Interviewer: The target is a DUF1415 domain-containing protein from Methylococcaceae: MTETDQHQIINATRNWLASVVIGLNLCPFARHEWEKNRIRYAVINHTDIADCLENVIEECIVLDADESIETTLLIYPHQFQAFEEYLDFLALAEEIMELQDYQGTYQVASFHPGYHFNGEEPDDAANYTNRSPYPMLHILREDSIEQAILNHPDPDGIPRRNIELTRQLGGDKLKALLAKCQQGSSAN

The starting minibinder is: SNKEVIEKLKSMTSEEALDYLEDVGKQRVAEGASKEDLMELWYAIKRDPIAQQMLGGYLFVFLLSLFK

Designer: All structures and binding effects discussed here are computed predictions rather than measurements.

Interviewer: In the binder, Met54 rests against target Asn118, and Gly57 grazes target Ala109 and Ser110. Is Met54Lys/Gly57Asn predicted to outperform the starting design?

Designer: No, it is on par, so the start stands. Lys54 hydrogen-bonds to target Asn118 and Asn57 to target Ser110, perhaps only repaying the cost of shedding water.

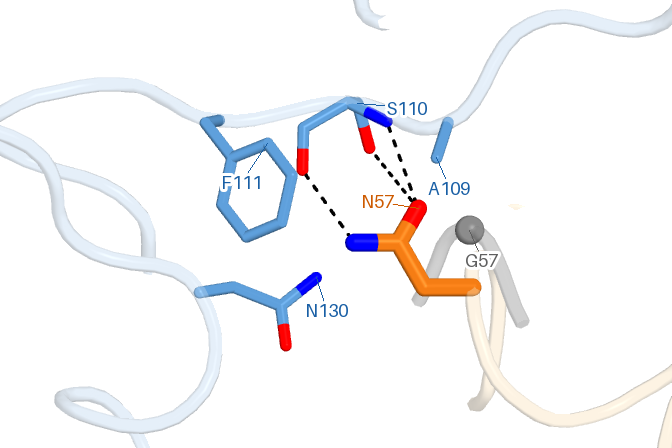
Gly57Asn near target Ala109 and Ser110, with old side chains gray, new ones orange and target residues blue. Dashes in these pictures mark polar contacts in a single prediction; only those that persist from model to model count as bonds in the text.

Interviewer: Met12 brushes target Asn118, Glu15 pairs with target Arg167, and Tyr58 contacts target Phe111. Would Met12Gln/Glu15Asp/Tyr58Met be expected to raise or lower binding?

Designer: Lower it. No reliable pose emerges, so contacts cannot explain why.

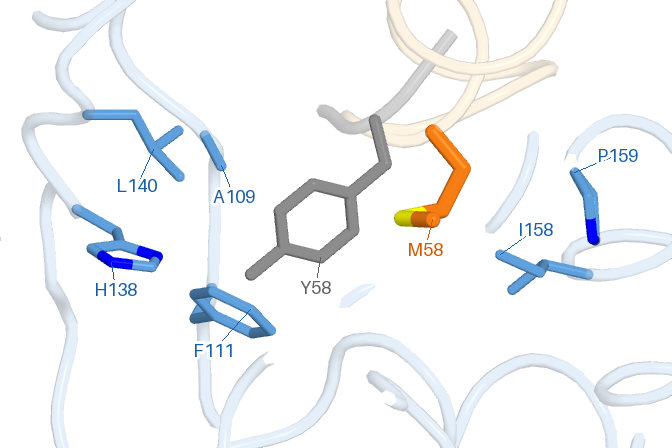
Tyr58Met near target Phe111, Ile158 and Pro159.

Interviewer: Gly56 skims target Phe117, while Met54 and Gly57 sit as before. Would Met54Lys/Gly56Asn/Gly57Asn tighten or loosen the modelled grip?

Designer: Tighten it, making this the best design so far. Lys54 and Asn57 again form hydrogen bonds, and Asn56 meets target Pro159. Only Gly56Asn separates this from the first mutant, so it appears to help in this combination.

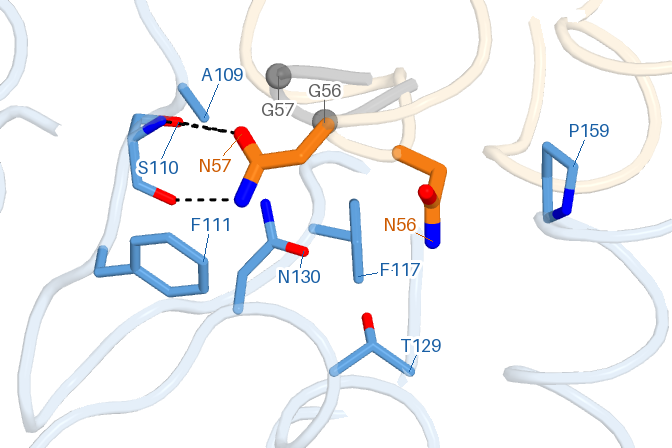
Gly56Asn/Gly57Asn near target Ser110, Phe117 and Pro159.

Interviewer: Arg47 pairs with target Glu98, Lys54 bonds to target Asn118, and Ser65 touches target Pro155. Would dropping Arg47Asp/Lys54Arg/Ser65Pro mean missing a better binder?

Designer: No, predicted binding falls sharply. Asp47 probably repels target Glu98, while Pro65 loses contact and may distort its helix.

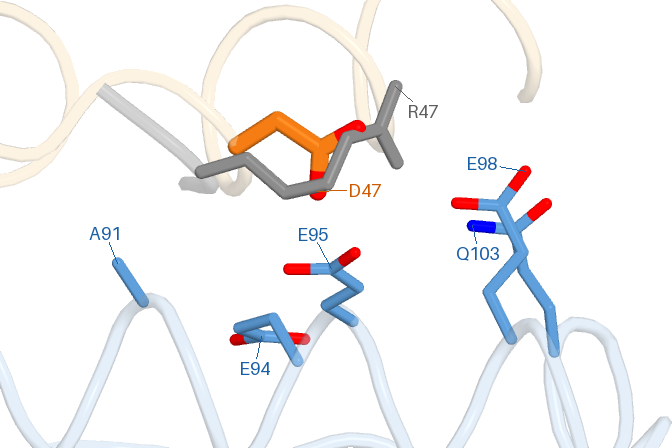
Arg47Asp near target Glu94, Glu95 and Glu98.

Interviewer: Glu15 pairs with target Arg167, Asn56 touches target Pro159, and Tyr58 now contacts target Cys27. Does predicted binding get worse or better with Glu15Thr/Asn56Thr/Tyr58Gln?

Designer: Better, and all three carry forward. Thr15 gives up the salt bridge, but Thr56 meets target Phe117 and Gln58 lies against target Ile158 and Pro159. Asn57 now bonds to target Gln107 and the Val108 backbone, suggesting the helix seats better.

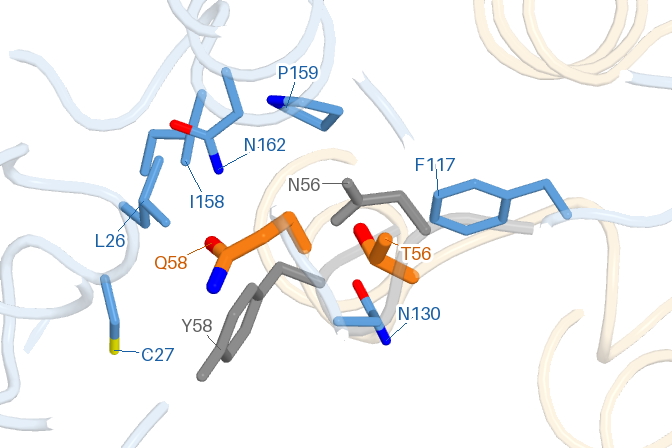
Asn56Thr/Tyr58Gln near target Phe117, Ile158 and Pro159.

Interviewer: Ser14 touches target Phe117 and Glu120, Glu22 pairs with target Arg160, and Leu55 grazes target Phe117. Is Ser14Val/Glu22Met/Leu55Ile predicted to beat the best design so far?

Designer: No, they are level, so it is set aside. Val14 adds nonpolar contact with target Ile163 while Met22 forfeits the salt bridge, possibly an even trade.

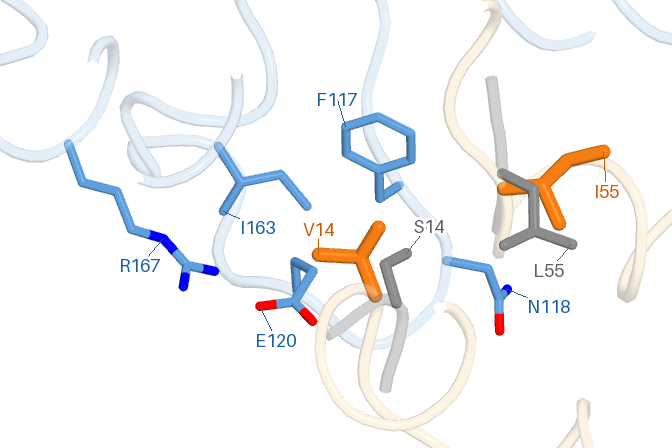
Ser14Val/Leu55Ile near target Phe117, Glu120 and Ile163.

Interviewer: Gln52 contacts target Leu90, Gln53 hydrogen-bonds to target His116 and Asn118, and Leu55 remains marginal. Should Gln52Arg/Gln53Phe/Leu55Gln raise or lower computed binding?

Designer: Lower it greatly. Phe53 reaches target Leu87 but loses those bonds, and Lys54 also leaves target Asn118. That loop seems to need polar partners.

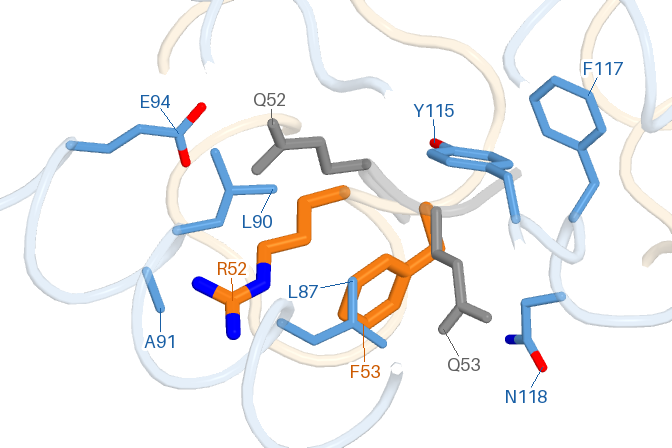
Gln52Arg/Gln53Phe near target Leu87, Leu90 and Asn118.

Interviewer: Lys54 bonds to target Asn118, and Asn57 to target Gln107 and Val108. Would Lys54Met/Asn57Ala tighten or loosen the predicted grip?

Designer: Loosen it considerably. Met54 still touches target Asn118 and Ala57 grazes target Ala109, but neither side chain can replace the hydrogen bonds, which this version of the binder apparently relies on.

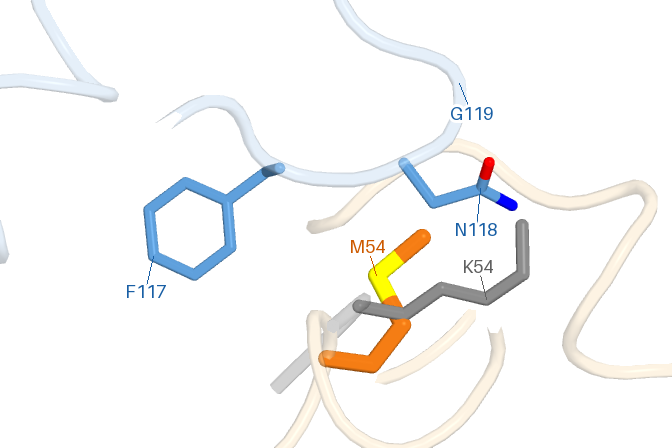
Lys54Met near target Phe117, Asn118 and Gly119.

Interviewer: Gln53 and Lys54 both hold target Asn118. If I skip Gln53Ile/Lys54Arg, do I miss an improvement?

Designer: No, modelled binding declines steeply. Ile53 contacts target Leu87 and both new residues touch target Asn118, yet neither hydrogen-bonds. Packing alone seems a poor substitute.

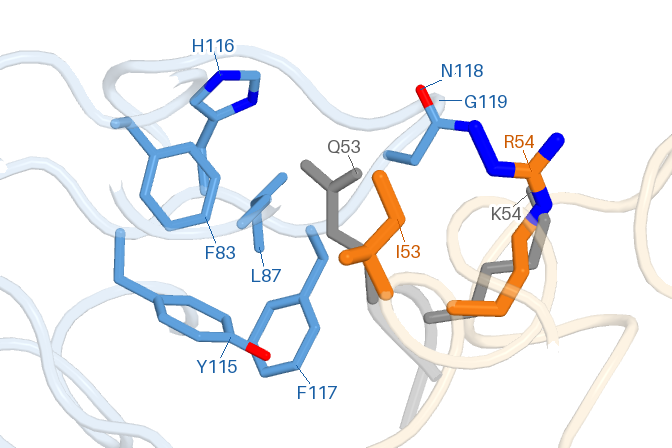
Gln53Ile/Lys54Arg near target Leu87, His116 and Asn118.

Interviewer: Phe60 covers target Gln107, Glu142 and Ile145, and Leu64 covers target Glu146 and Ile149. Is binding predicted to be worse or better with Phe60Leu/Leu64Ala?

Designer: Much worse. Both smaller side chains merely graze target Ile149, probably leaving the nonpolar face of that helix underfilled.

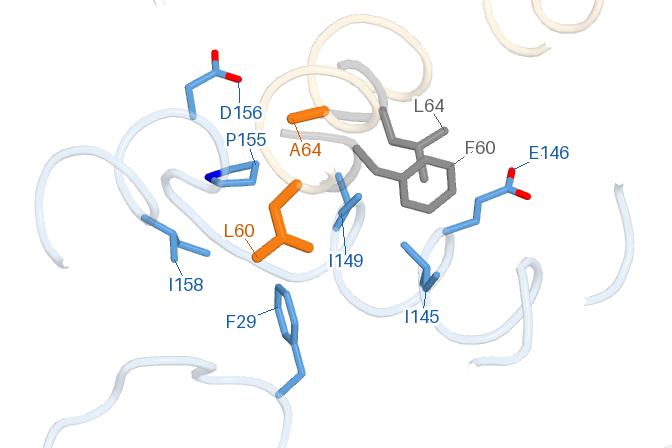
Phe60Leu/Leu64Ala near target Ile145, Glu146 and Ile149.

Interviewer: Glu40 skims target Gln103, Lys46 binds target Glu94 and the Val108 backbone, and Lys54 holds target Asn118. Does Glu40Ala/Lys46Val/Lys54Ala come out ahead in the predictions?

Designer: No, far behind. Val46 touches target Glu94 without a salt bridge or the backbone bond, and Ala54 hardly reaches target Asn118. Losing either lysine could be responsible.

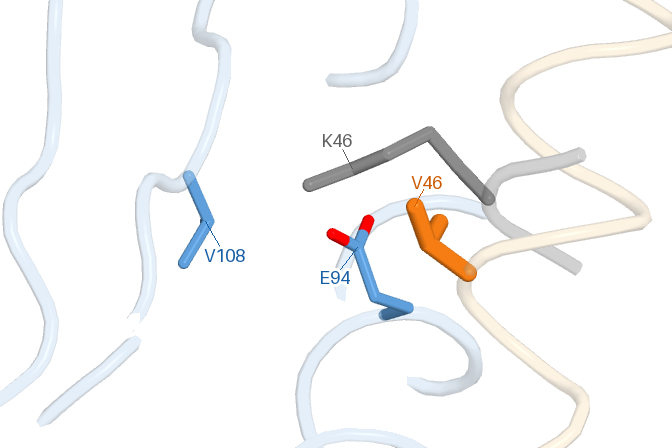
Lys46Val near target Glu94 and Val108.

Interviewer: Met12 brushes target Asn118, where Lys54 bonds, and Leu18 rests on target Pro159. Would you expect Met12Leu/Leu18Met/Lys54Arg to raise or lower binding?

Designer: Lower it substantially. Yet Arg54 keeps the hydrogen bonds and Met18 extends to target Arg160 and Ile163, so the contacts offer no clear explanation.

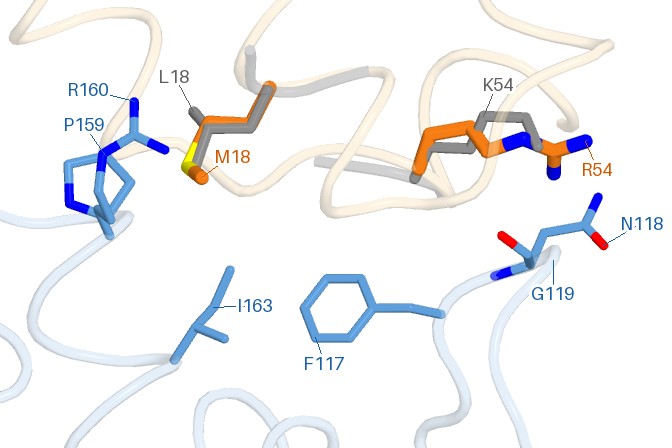
Leu18Met/Lys54Arg near target Asn118, Pro159 and Ile163.

Interviewer: Asn57 bonds to target Gln107 and Val108, while Leu59 has no stable partner. Does Asn57Gly/Leu59Arg tighten or loosen the computed hold?

Designer: Loosen it markedly. Gly57 loses contact and Arg59 only skims target Phe117, Pro159 and Ile163. As with alanine, the missing amide is a plausible cause.

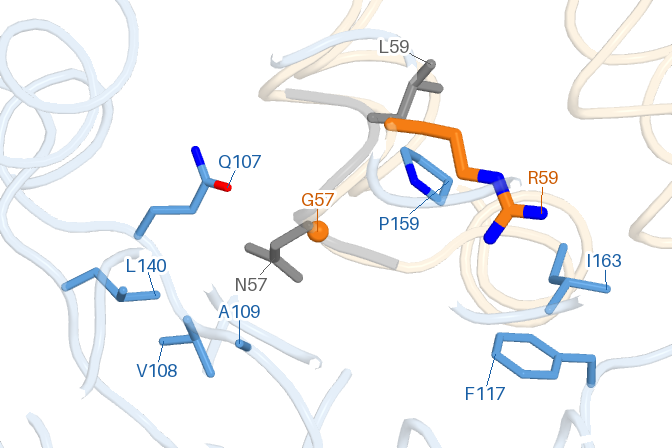
Asn57Gly/Leu59Arg near target Gln107, Val108 and Phe117.

Interviewer: Arg47 binds target Glu98 and Gln103, while Phe60 and Leu64 cover target Ile145 and Ile149. Would omitting Arg47Gln/Phe60Met/Leu64His cost me a better binder?

Designer: No, predicted binding is far weaker. His64 gains a hydrogen bond to target Glu142, but Met60 covers less, Gln47 loses the salt bridge, and Asn57 loses its bonds to target Gln107 and Val108. The losses presumably dominate.

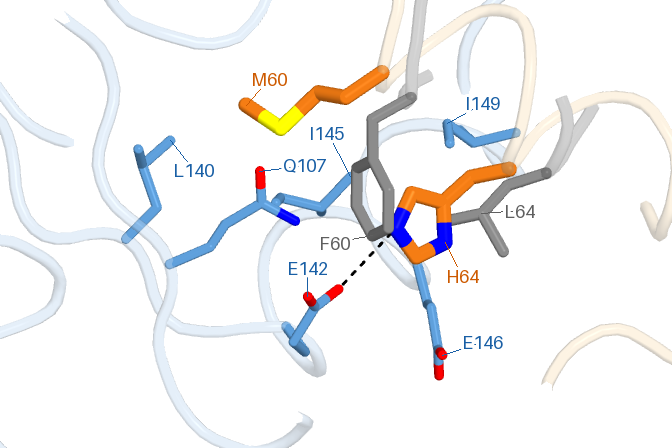
Phe60Met/Leu64His near target Glu142, Ile145 and Ile149.

Interviewer: Val5 makes no lasting target contact, and Thr15 bonds through its backbone to target Glu120. Is modelled binding worse or better with Val5Thr/Thr15Glu?

Designer: Better, so this becomes the best design so far. Glu15 regains the salt bridge to target Arg167 and contact with target Ile163. Thr5 stays off the interface, making the glutamate the likelier contributor, though neither is assessed alone.

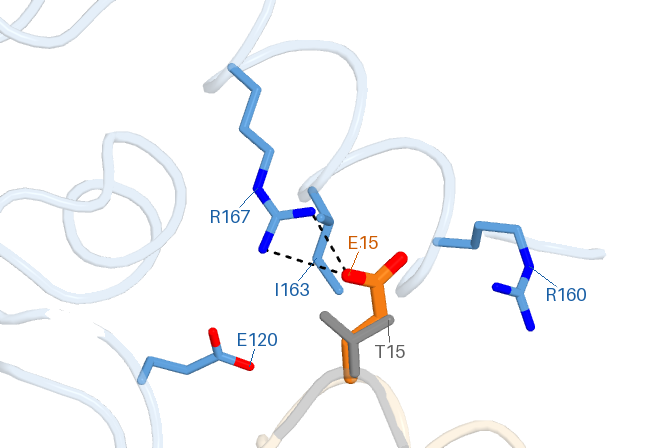
Thr15Glu near target Glu120, Ile163 and Arg167.

Interviewer: Lys54 holds target Asn118, Asn57 holds target Gln107 and Val108, and Lys68 bonds to the target His152 backbone. Is Lys54His/Asn57Tyr/Lys68Pro predicted to outperform that design?

Designer: No, it falls well short. Tyr57 meets target Phe29, Leu140 and Ile145, but all three positions lose their hydrogen bonds, which the added bulk apparently cannot offset.

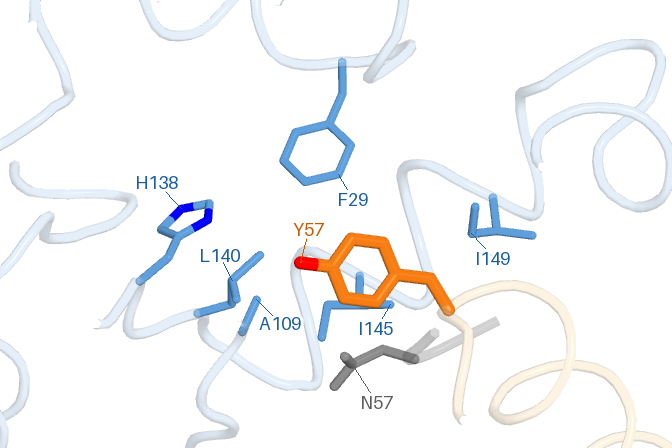
Asn57Tyr near target Phe29, Leu140 and Ile145, with the old binder overlaid on the new pose.

Interviewer: Which design is best overall?

Designer: The one carrying Val5Thr/Met54Lys/Gly56Thr/Gly57Asn/Tyr58Gln relative to the start. It has a confident modelled interface and far better predicted binding: SNKETIEKLKSMTSEEALDYLEDVGKQRVAEGASKEDLMELWYAIKRDPIAQQKLTNQLFVFLLSLFK

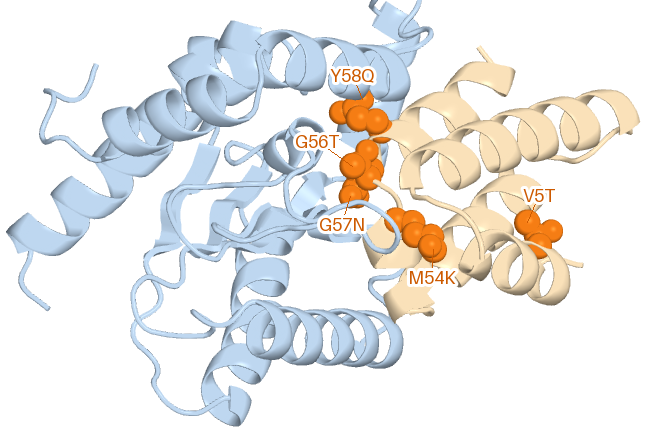
The final complex, target pale blue and binder pale orange, with side chains that differ from the start as orange spheres.

Interviewer: What does this target want from a binder?

Designer: The predictions favor a polar center, with binder Gln53 and Lys54 bonding to the target's His116–Asn118 loop, and Asn57 to its strand at Gln107 and Val108. Nearby, binder Thr56 and Gln58 fit against target Phe117 and Pro159, and large hydrophobic Phe60 and Leu64 cover target Ile145 and Ile149. They also favor complementary charges: binder Lys46 and Arg47 opposite target Glu94 and Glu98, and binder Glu15 opposite target Arg167.

They disfavor nonpolar replacements in the polar center, smaller residues at binder positions 60 and 64, an acid at 47, and proline in the binder's tail. Arginine at 54 also appears only in weaker mutants. These substitutions come in groups, so individual blame remains an inference.